Designing a minibinder for a DUF1905 domain-containing protein

Our target is a DUF1905 domain-containing protein from Actinomycetes.

Here is the target sequence: MSPAGACGLPTVTPQDIDASFTAPIEKDGAFATFVTVPGSAELFGTRRAVKVTGTVDGHDFAATCMPSGEGPHWLPLRKAVCSAIGKDRAGQEVTVHLRRRLS

And here is the starting binder, our first reference: GNPGEVELSPSLLRDMRDYQKRILANVEKLGFSALGEALMKAKVIRAFAEAEQDLRLSDLSDKEMKGMLKVRAKEMMKVVKRAKAAEDAQ

Predicted starting complex, target first:
């Protein structure tokens, strides 16, 4: 039995991750509006891009968490999500529930 | 292209090559030991290869991809400078 060694997952196997956090909205003038996903490398087991679904302030979303380098992933907040939750300025806090990892 | 991957624009690929060249040039000028320079260059090359692959799997627009590339390049330069400082402290 090799539970850790048997888990070289391909990108097409969805996983329930059921993680929650609060984070402030951030803006990068070159990139976008996003939140930092705390501890994401440990949560995802990778520093590569990860597709996820979940909620932001209760609003459903799907997005790709992007590695920002050697730090945590950045979760982009689309305009539609920001409009739906009534928040779009840096420093406003949101509650994120990551339900599933799709890749 | 491949299912689930997006085509990267020629200008994005050009920006990526330009950022990589500039960072590698900085690594060469910072005065690392021979081993430290070789290891840092390899790390820079790997990081840009990974960035390209991550962008191909993303749902970002071309503008957002260029912005994320700039973020990754800035972060890589910070990593380089921290590594040089650590080598100097030894």
């Amino acid at each position: 039995m090799s539970p850790a060694g048997a888990c070289g997952l391909p990108t097409v196997t969805p996983q329930d991750i059921d993680a929650s956090f609060t984070a402030p909205i951030e803006k990068d003038g070159a990139f976008a509006t996003f939140v930092t996903v705390p501890g994401s490398a440990e949560l995802f087991g990778t520093r590569r891009a990860v597709k996820v679904t979940g909620t932001v302030d209760g609003h459903d979303f799907a997005a790709t968490c992007m590695p920002s380098g050697e730090g945590p992933h950045w979760l982009p907040l689309r305009k539609a999500v920001c409009s739906a939750i009534g928040k779009d300025r840096a420093g406003q806090e949101v509650t994120v529930h990551l339900r599933r990892r799709l890749s | 292209g491949n299912p689930g991957e997006v085509e990267l624009s020629p200008s994005l690929l050009r920006d990526m090559r330009d950022y990589q060249k500039r960072i590698l040039a900085n690594v060469e000028k910072l005065g690392f030991s021979a081993l430290g320079e070789a290891l840092m260059k390899a790390k820079v090359i790997r990081a840009f290869a990974e960035a390209e692959q991550d962008l191909r799997l993303s749902d970002l627009s071309d503008k957002e991809m260029k912005g994320m590339l700039k973020v990754r390049a800035k972060e890589m330069m910070k990593v380089v400078k921290r590594a040089k400082a650590a080598e100097d402290a030894q």

Every structure is computed, and every effect comes from comparing predicted interfaces rather than from measurement.

We begin in the binder's third helix with Val71 to Met, and predicted affinity rises. Valine rests against the target's Ser68 and Trp74. Methionine leaves Ser68, keeps Trp74 and reaches the target's Asp28 and Phe34, while several neighbouring contacts rearrange. Its longer, flexible side chain probably fits this aromatic patch more fully. This design becomes the reference.

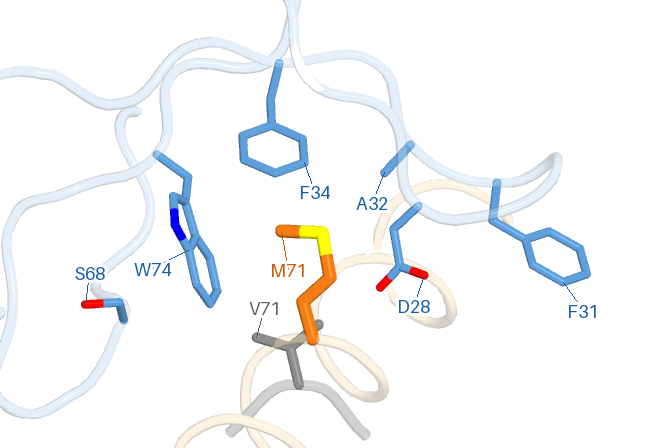
Val71 to Met, with the old side chain in gray, the new one in orange and target residues, including Asp28, Phe34 and Trp74, in blue. The close-ups each come from a single predicted structure, whose polar contacts are dashed; the text goes by what most predictions agree on, which may be fewer bonds.

Near the start of that helix we try Glu64 to Arg. Computed binding goes down. Glutamate forms a salt bridge with the target's Arg78, whereas arginine makes a hydrogen bond to the backbone of the target's Leu77. That bond apparently cannot make up for losing the bridge and bringing two positive charges together, so Glu64 stays.

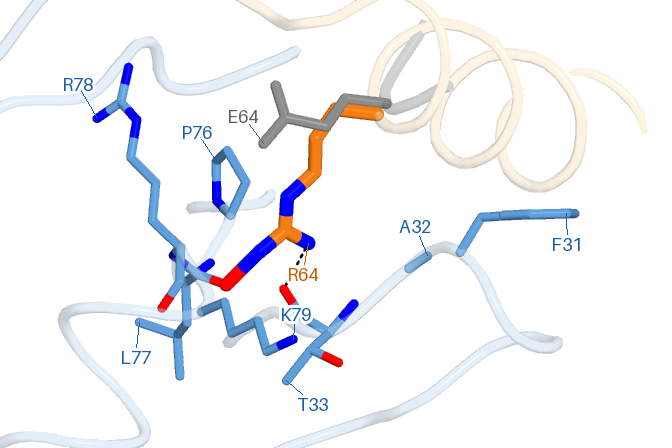
Glu64 to Arg, beside the target's Leu77 and Arg78.

Lys74 to Arg, farther along the helix, is expected to help. Both side chains form a salt bridge with the target's Asp28, so the contacts alone do not explain the difference. Arginine's broad guanidinium group may meet the carboxylate with better geometry. We carry Arg74 forward.

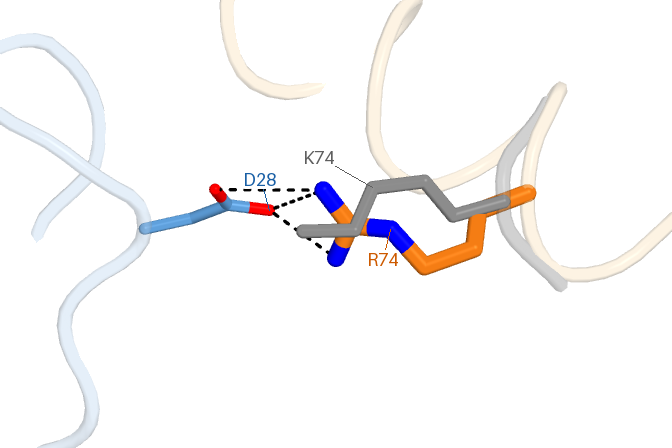
Lys74 to Arg, with the target's Asp28.

Now take Lys63 to Asp, also in the third helix. Predicted affinity is essentially unchanged. Lysine lies against the target's Phe31 and makes a hydrogen bond to the backbone of its Ala30; aspartate keeps only the Phe31 contact. Neither that bond nor the positive charge seems to matter much, and the reference keeps lysine.

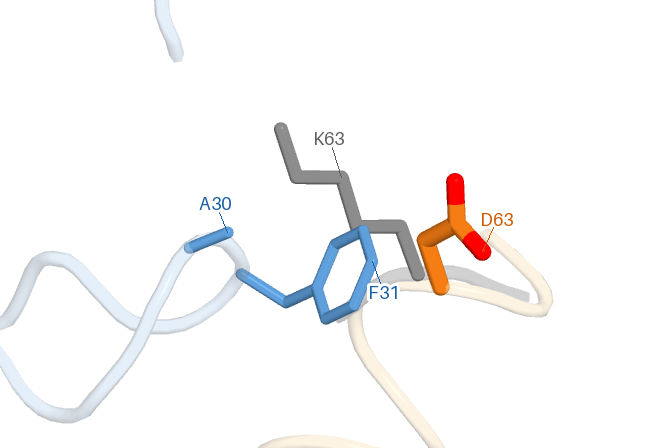
Lys63 to Asp, near the target's Ala30 and Phe31.

With Arg72 to Trp, in the same helix, predicted affinity falls. Either residue touches the target's Ser68, and the binder's Asp54 even adds contact with the target's Arg48, so the contacts offer no clear cause. Perhaps a rigid ring suits this polar loop less well than a flexible, charged chain. We keep arginine.

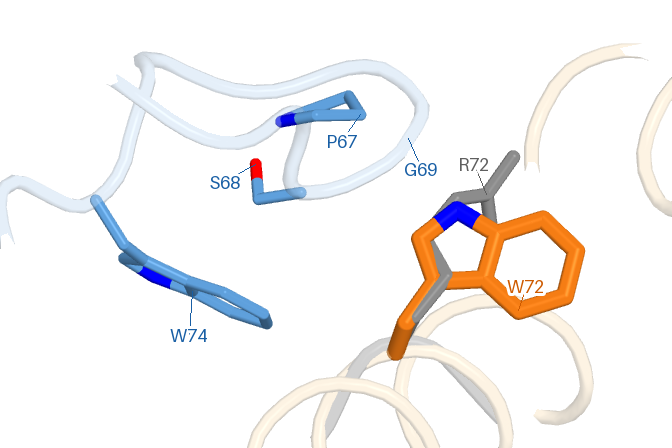
Arg72 to Trp, alongside the target's Pro67, Ser68 and Gly69.

In the loop between the binder's second and third helices, Asp59 to Tyr is expected to reduce affinity. Aspartate makes a hydrogen bond to the target's Thr64 and a salt bridge with its Arg78. Tyrosine has backbone hydrogen bonds with both and leans on the target's Lys51, Ala63 and Arg78, but the salt bridge is gone. Charge appears to count for more than added surface here, and Asp59 remains.

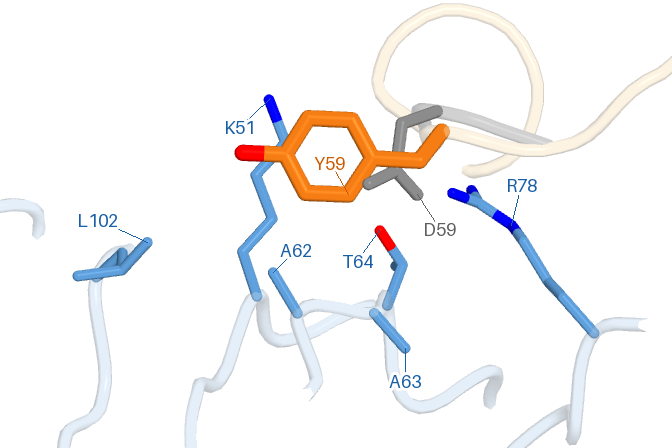
Asp59 to Tyr, among the target's Lys51, Ala63, Thr64 and Arg78.

Moving to the second helix, Ala42 to Lys leaves computed binding about where it is. Neither residue makes a lasting contact with the target, so the added charge presumably has no partner. We do not adopt it.

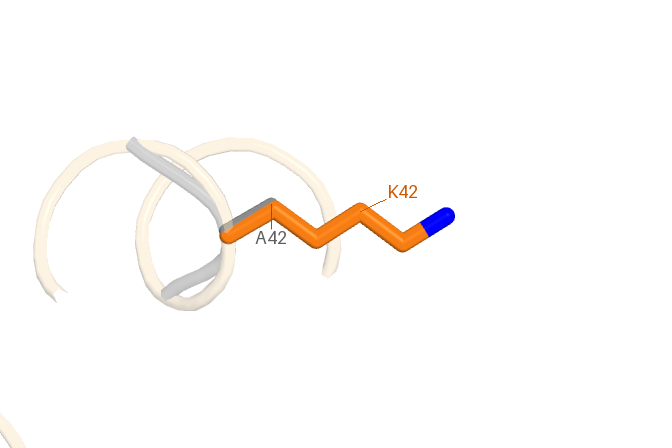
Ala42 to Lys, with no target residue near enough to be drawn.

The next design combines Glu50 to Trp in the second helix, Ser58 to Glu in the loop, and Glu64 to Asp and Arg74 to Gln in the third helix. Predicted affinity falls sharply. The binder shifts on the target, and Trp50 lies against the target's Glu70 instead of its Arg48. The new Glu58 pairs with Arg48, while the binder's Asp54 loses its own salt bridge there. Binder positions 43, 64 and 74 also lose their bridges to the target's Glu70, Arg78 and Asp28, respectively. This disrupted charge pairing is a plausible cause, though we cannot blame any single substitution. None is kept.

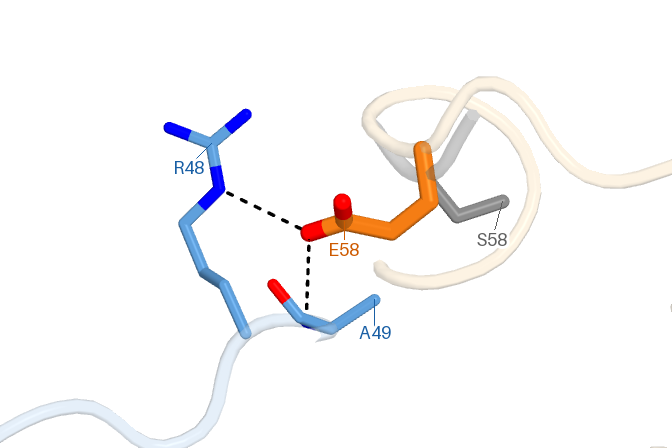
Ser58 to Glu, near the target's Arg48 and Ala49, with the old binder laid onto the new pose.

Back in the third helix, Arg72 to Phe is expected to hurt a great deal. Like tryptophan, phenylalanine still touches the target's Ser68, so again the contacts do not account for the result. Both aromatic substitutions remove a positive charge and a flexible chain, either of which may matter. The reference stands.

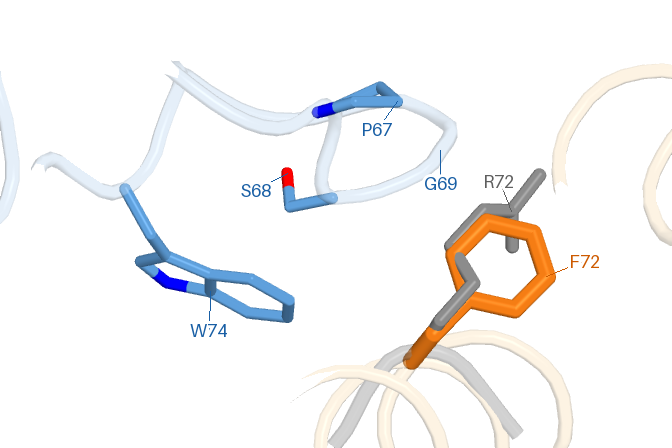
Arg72 to Phe, with the target's Pro67, Ser68, Gly69 and Trp74.

Now we combine Leu57 to Ile, at the end of the second helix, with Lys63 to Asp, Gly67 to Asp and Val79 to Ile in the third. Computed binding goes up. Glycine only grazes the target's Ala32, whereas Asp67 settles against the target's Gly29, Phe31 and Ala32 and forms hydrogen bonds to the backbone from Ala30 to Ala32. Ile57 keeps a backbone hydrogen bond with the target's Lys51 and adds contact with its Ala49. Asp63 and Ile79 still touch the target's Phe31 and Glu70, respectively.

Fuller packing may contribute, as may replacing a glycine within a helix. The substitution at 63 makes little difference on its own, but this design cannot tell us which change deserves the credit. All four enter the reference.

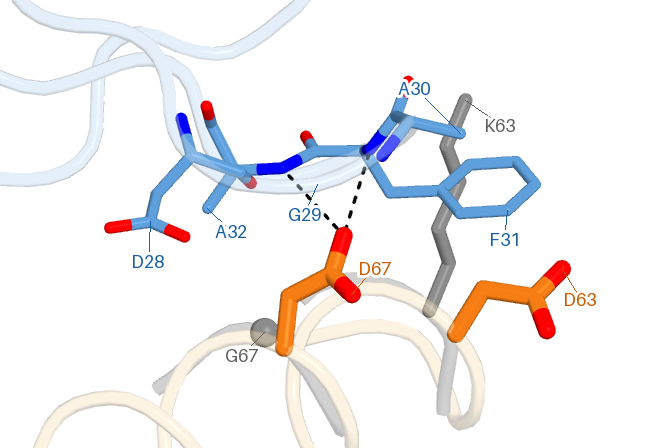
Gly67 to Asp and Lys63 to Asp, beside the target's Asp28 through Ala32.

Consider Lys43 to Arg and Asp54 to Met in the second helix, together with Asp67 to Met and Met71 to Asn in the third. This design is expected to reduce affinity severely. The binder can no longer be placed reliably on the target, so we cannot describe new contacts. It gives up an acid that pairs with the target's Arg48 and a methionine that covers its Phe34 and Trp74. Either loss could matter, and we discard the whole set.

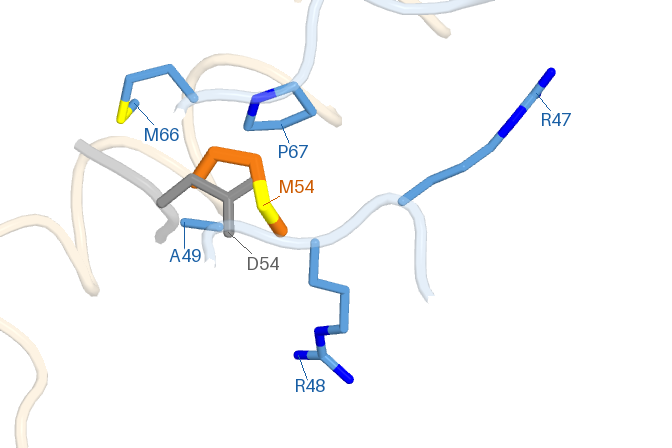
Asp54 to Met, with the target's Arg48, Ala49, Met66 and Pro67.

Another design brings together Lys43 to Tyr in the second helix and Asp67 to Pro, Glu75 to Leu and Ile79 to Phe in the third. Computed binding goes down steeply. Tyr43 has a hydrogen bond to the target's Glu70 in place of a salt bridge, and Pro67 loses the hydrogen bonds to the target's backbone. Leu75 and Phe79 keep their predecessors' partners, the target's Trp74 and Glu70. Proline may distort the helix, and the lost charge pair may add to the cost, but the effects cannot be separated. We keep none of them.

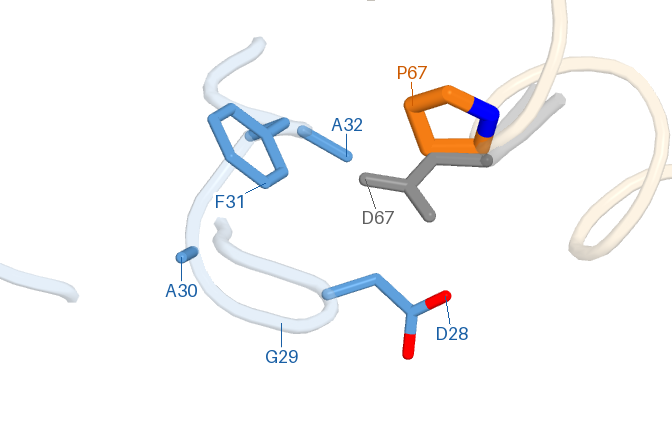
Asp67 to Pro, near the target's Ala30, Phe31 and Ala32.

What about Asp54 to Trp alone, in the second helix? Predicted affinity falls a long way. Aspartate forms a salt bridge with the target's Arg48 and a hydrogen bond to the backbone of its Ala49. Tryptophan instead lies along the target's Thr64 through Pro67 and touches Pro76, while the binder's Glu50 and Ile57 lose their hold on Arg48 and Ala49. The large ring finds plenty to touch, but seems to dismantle a specific polar anchor. Asp54 stays.

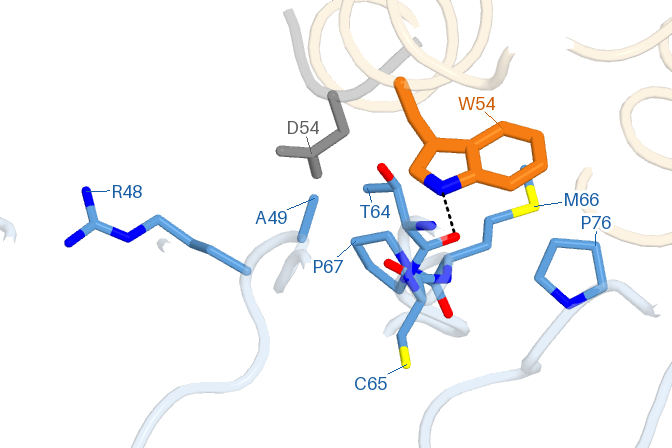
Asp54 to Trp, among the target's Arg48, Ala49, Thr64, Met66 and Pro76.

One turn earlier, Glu50 to Asp makes no appreciable difference to predicted affinity. Both acids touch the target's Arg48, and the shorter one adds a salt bridge. Since Arg48 already pairs with the binder's Asp54, another partner may offer little. The reference retains Glu50.

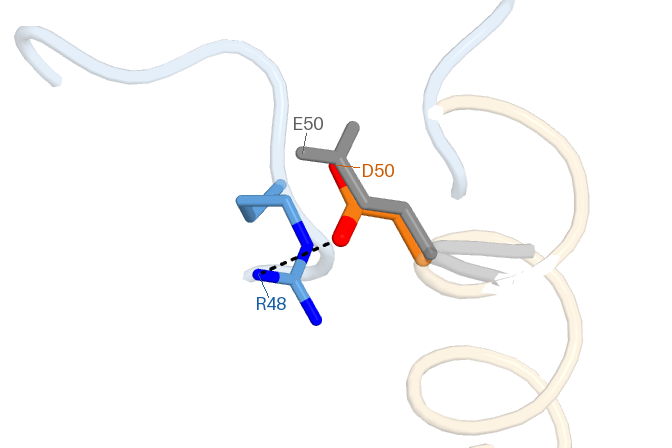
Glu50 to Asp, beside the target's Arg48.

In the third helix, Met71 to Ala is expected to hurt badly. Alanine touches the target's Ala30 and Trp74 but no longer reaches its Asp28 or Phe34, and the binder's Leu55 and Leu60 lose contact with the target's Met66 and Pro76. Together with the valine comparison, this suggests that the position needs a long nonpolar side chain. We keep methionine.

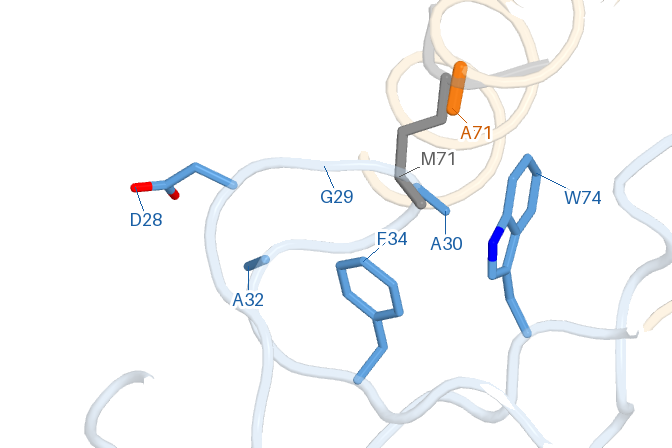
Met71 to Ala, with the target's Asp28, Ala30, Phe34 and Trp74.

Next door we try Arg72 to Thr, and computed binding goes down substantially. Threonine loses the target's Ser68 and finds no steady replacement, while the binder's Leu55, Leu60 and Asp63 also lose contacts. A short polar residue thus fails to replace arginine, just as the aromatics do, which may reflect a need for reach and charge together. Arg72 remains.

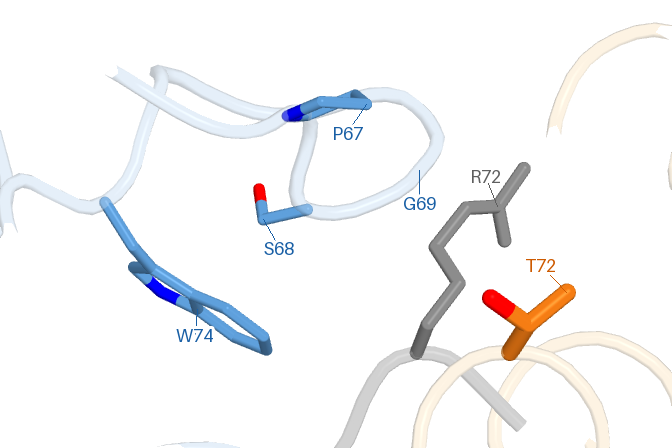
Arg72 to Thr, near the target's Pro67, Ser68 and Gly69.

With Asp67 to Ala, in the same helix, predicted affinity holds roughly steady. Alanine still rests on the target's Phe31 and Ala32 but makes none of aspartate's hydrogen bonds to the backbone. Those bonds look persuasive, yet apparently add little, perhaps because aspartate must shed water to form them. The reference keeps Asp67.

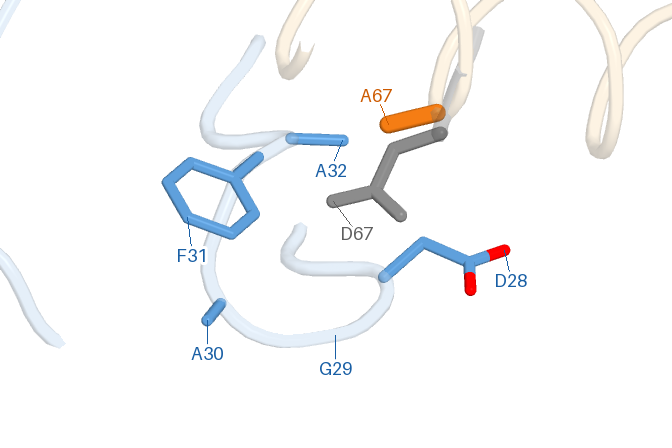
Asp67 to Ala, alongside the target's Gly29, Ala30, Phe31 and Ala32.

The best design overall therefore carries Leu57 to Ile, Lys63 to Asp, Gly67 to Asp, Val71 to Met, Lys74 to Arg and Val79 to Ile. Its interface is modelled with confidence, and its predicted affinity is far above that of the starting binder.

Here is its sequence: GNPGEVELSPSLLRDMRDYQKRILANVEKLGFSALGEALMKAKVIRAFAEAEQDLRISDLSDDEMKDMLKMRAREMMKIVKRAKAAEDAQ

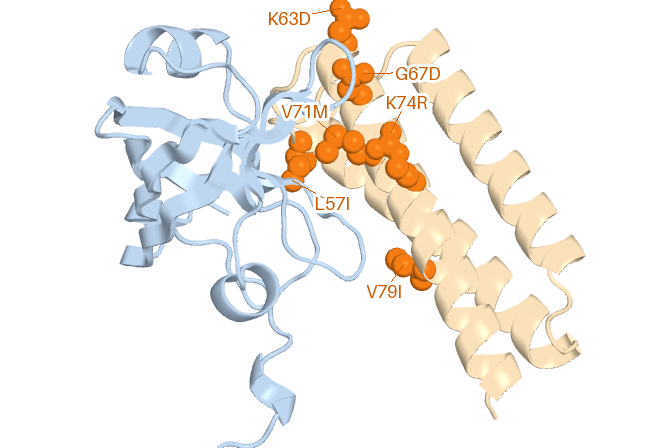
The whole final complex, with the target in pale blue, the binder in pale orange and side chains that differ from the start as orange spheres.

So what does this target want from a binder? The predictions favor a nonpolar centre surrounded by matched charges. At binder position 71 they favor a long hydrophobic side chain, methionine, which joins Met68 against the target's Phe34 and Trp74. The binder's Leu55 and Leu60 cover the target's Met66, although neither they nor Met68 are tested by substitution.

Around that centre, the predictions favor acids at binder position 54, facing the target's Arg48, and at 59 and 64, near its Arg78. They prefer arginine at 74, opposite the target's Asp28, and at 72, beside its Ser68. Binder position 67 accepts aspartate or alanine, 50 takes either acid, and 42 and 63 tolerate the charge changes we try.

They argue against aromatics at binder positions 54, 59 and 72, short side chains at 71 and 72, and a positive charge at 64. Proline at 67 is suspect too, though we see it only alongside other substitutions. Throughout, keeping the established charge pairs is expected to serve binding better than trading them for more contact.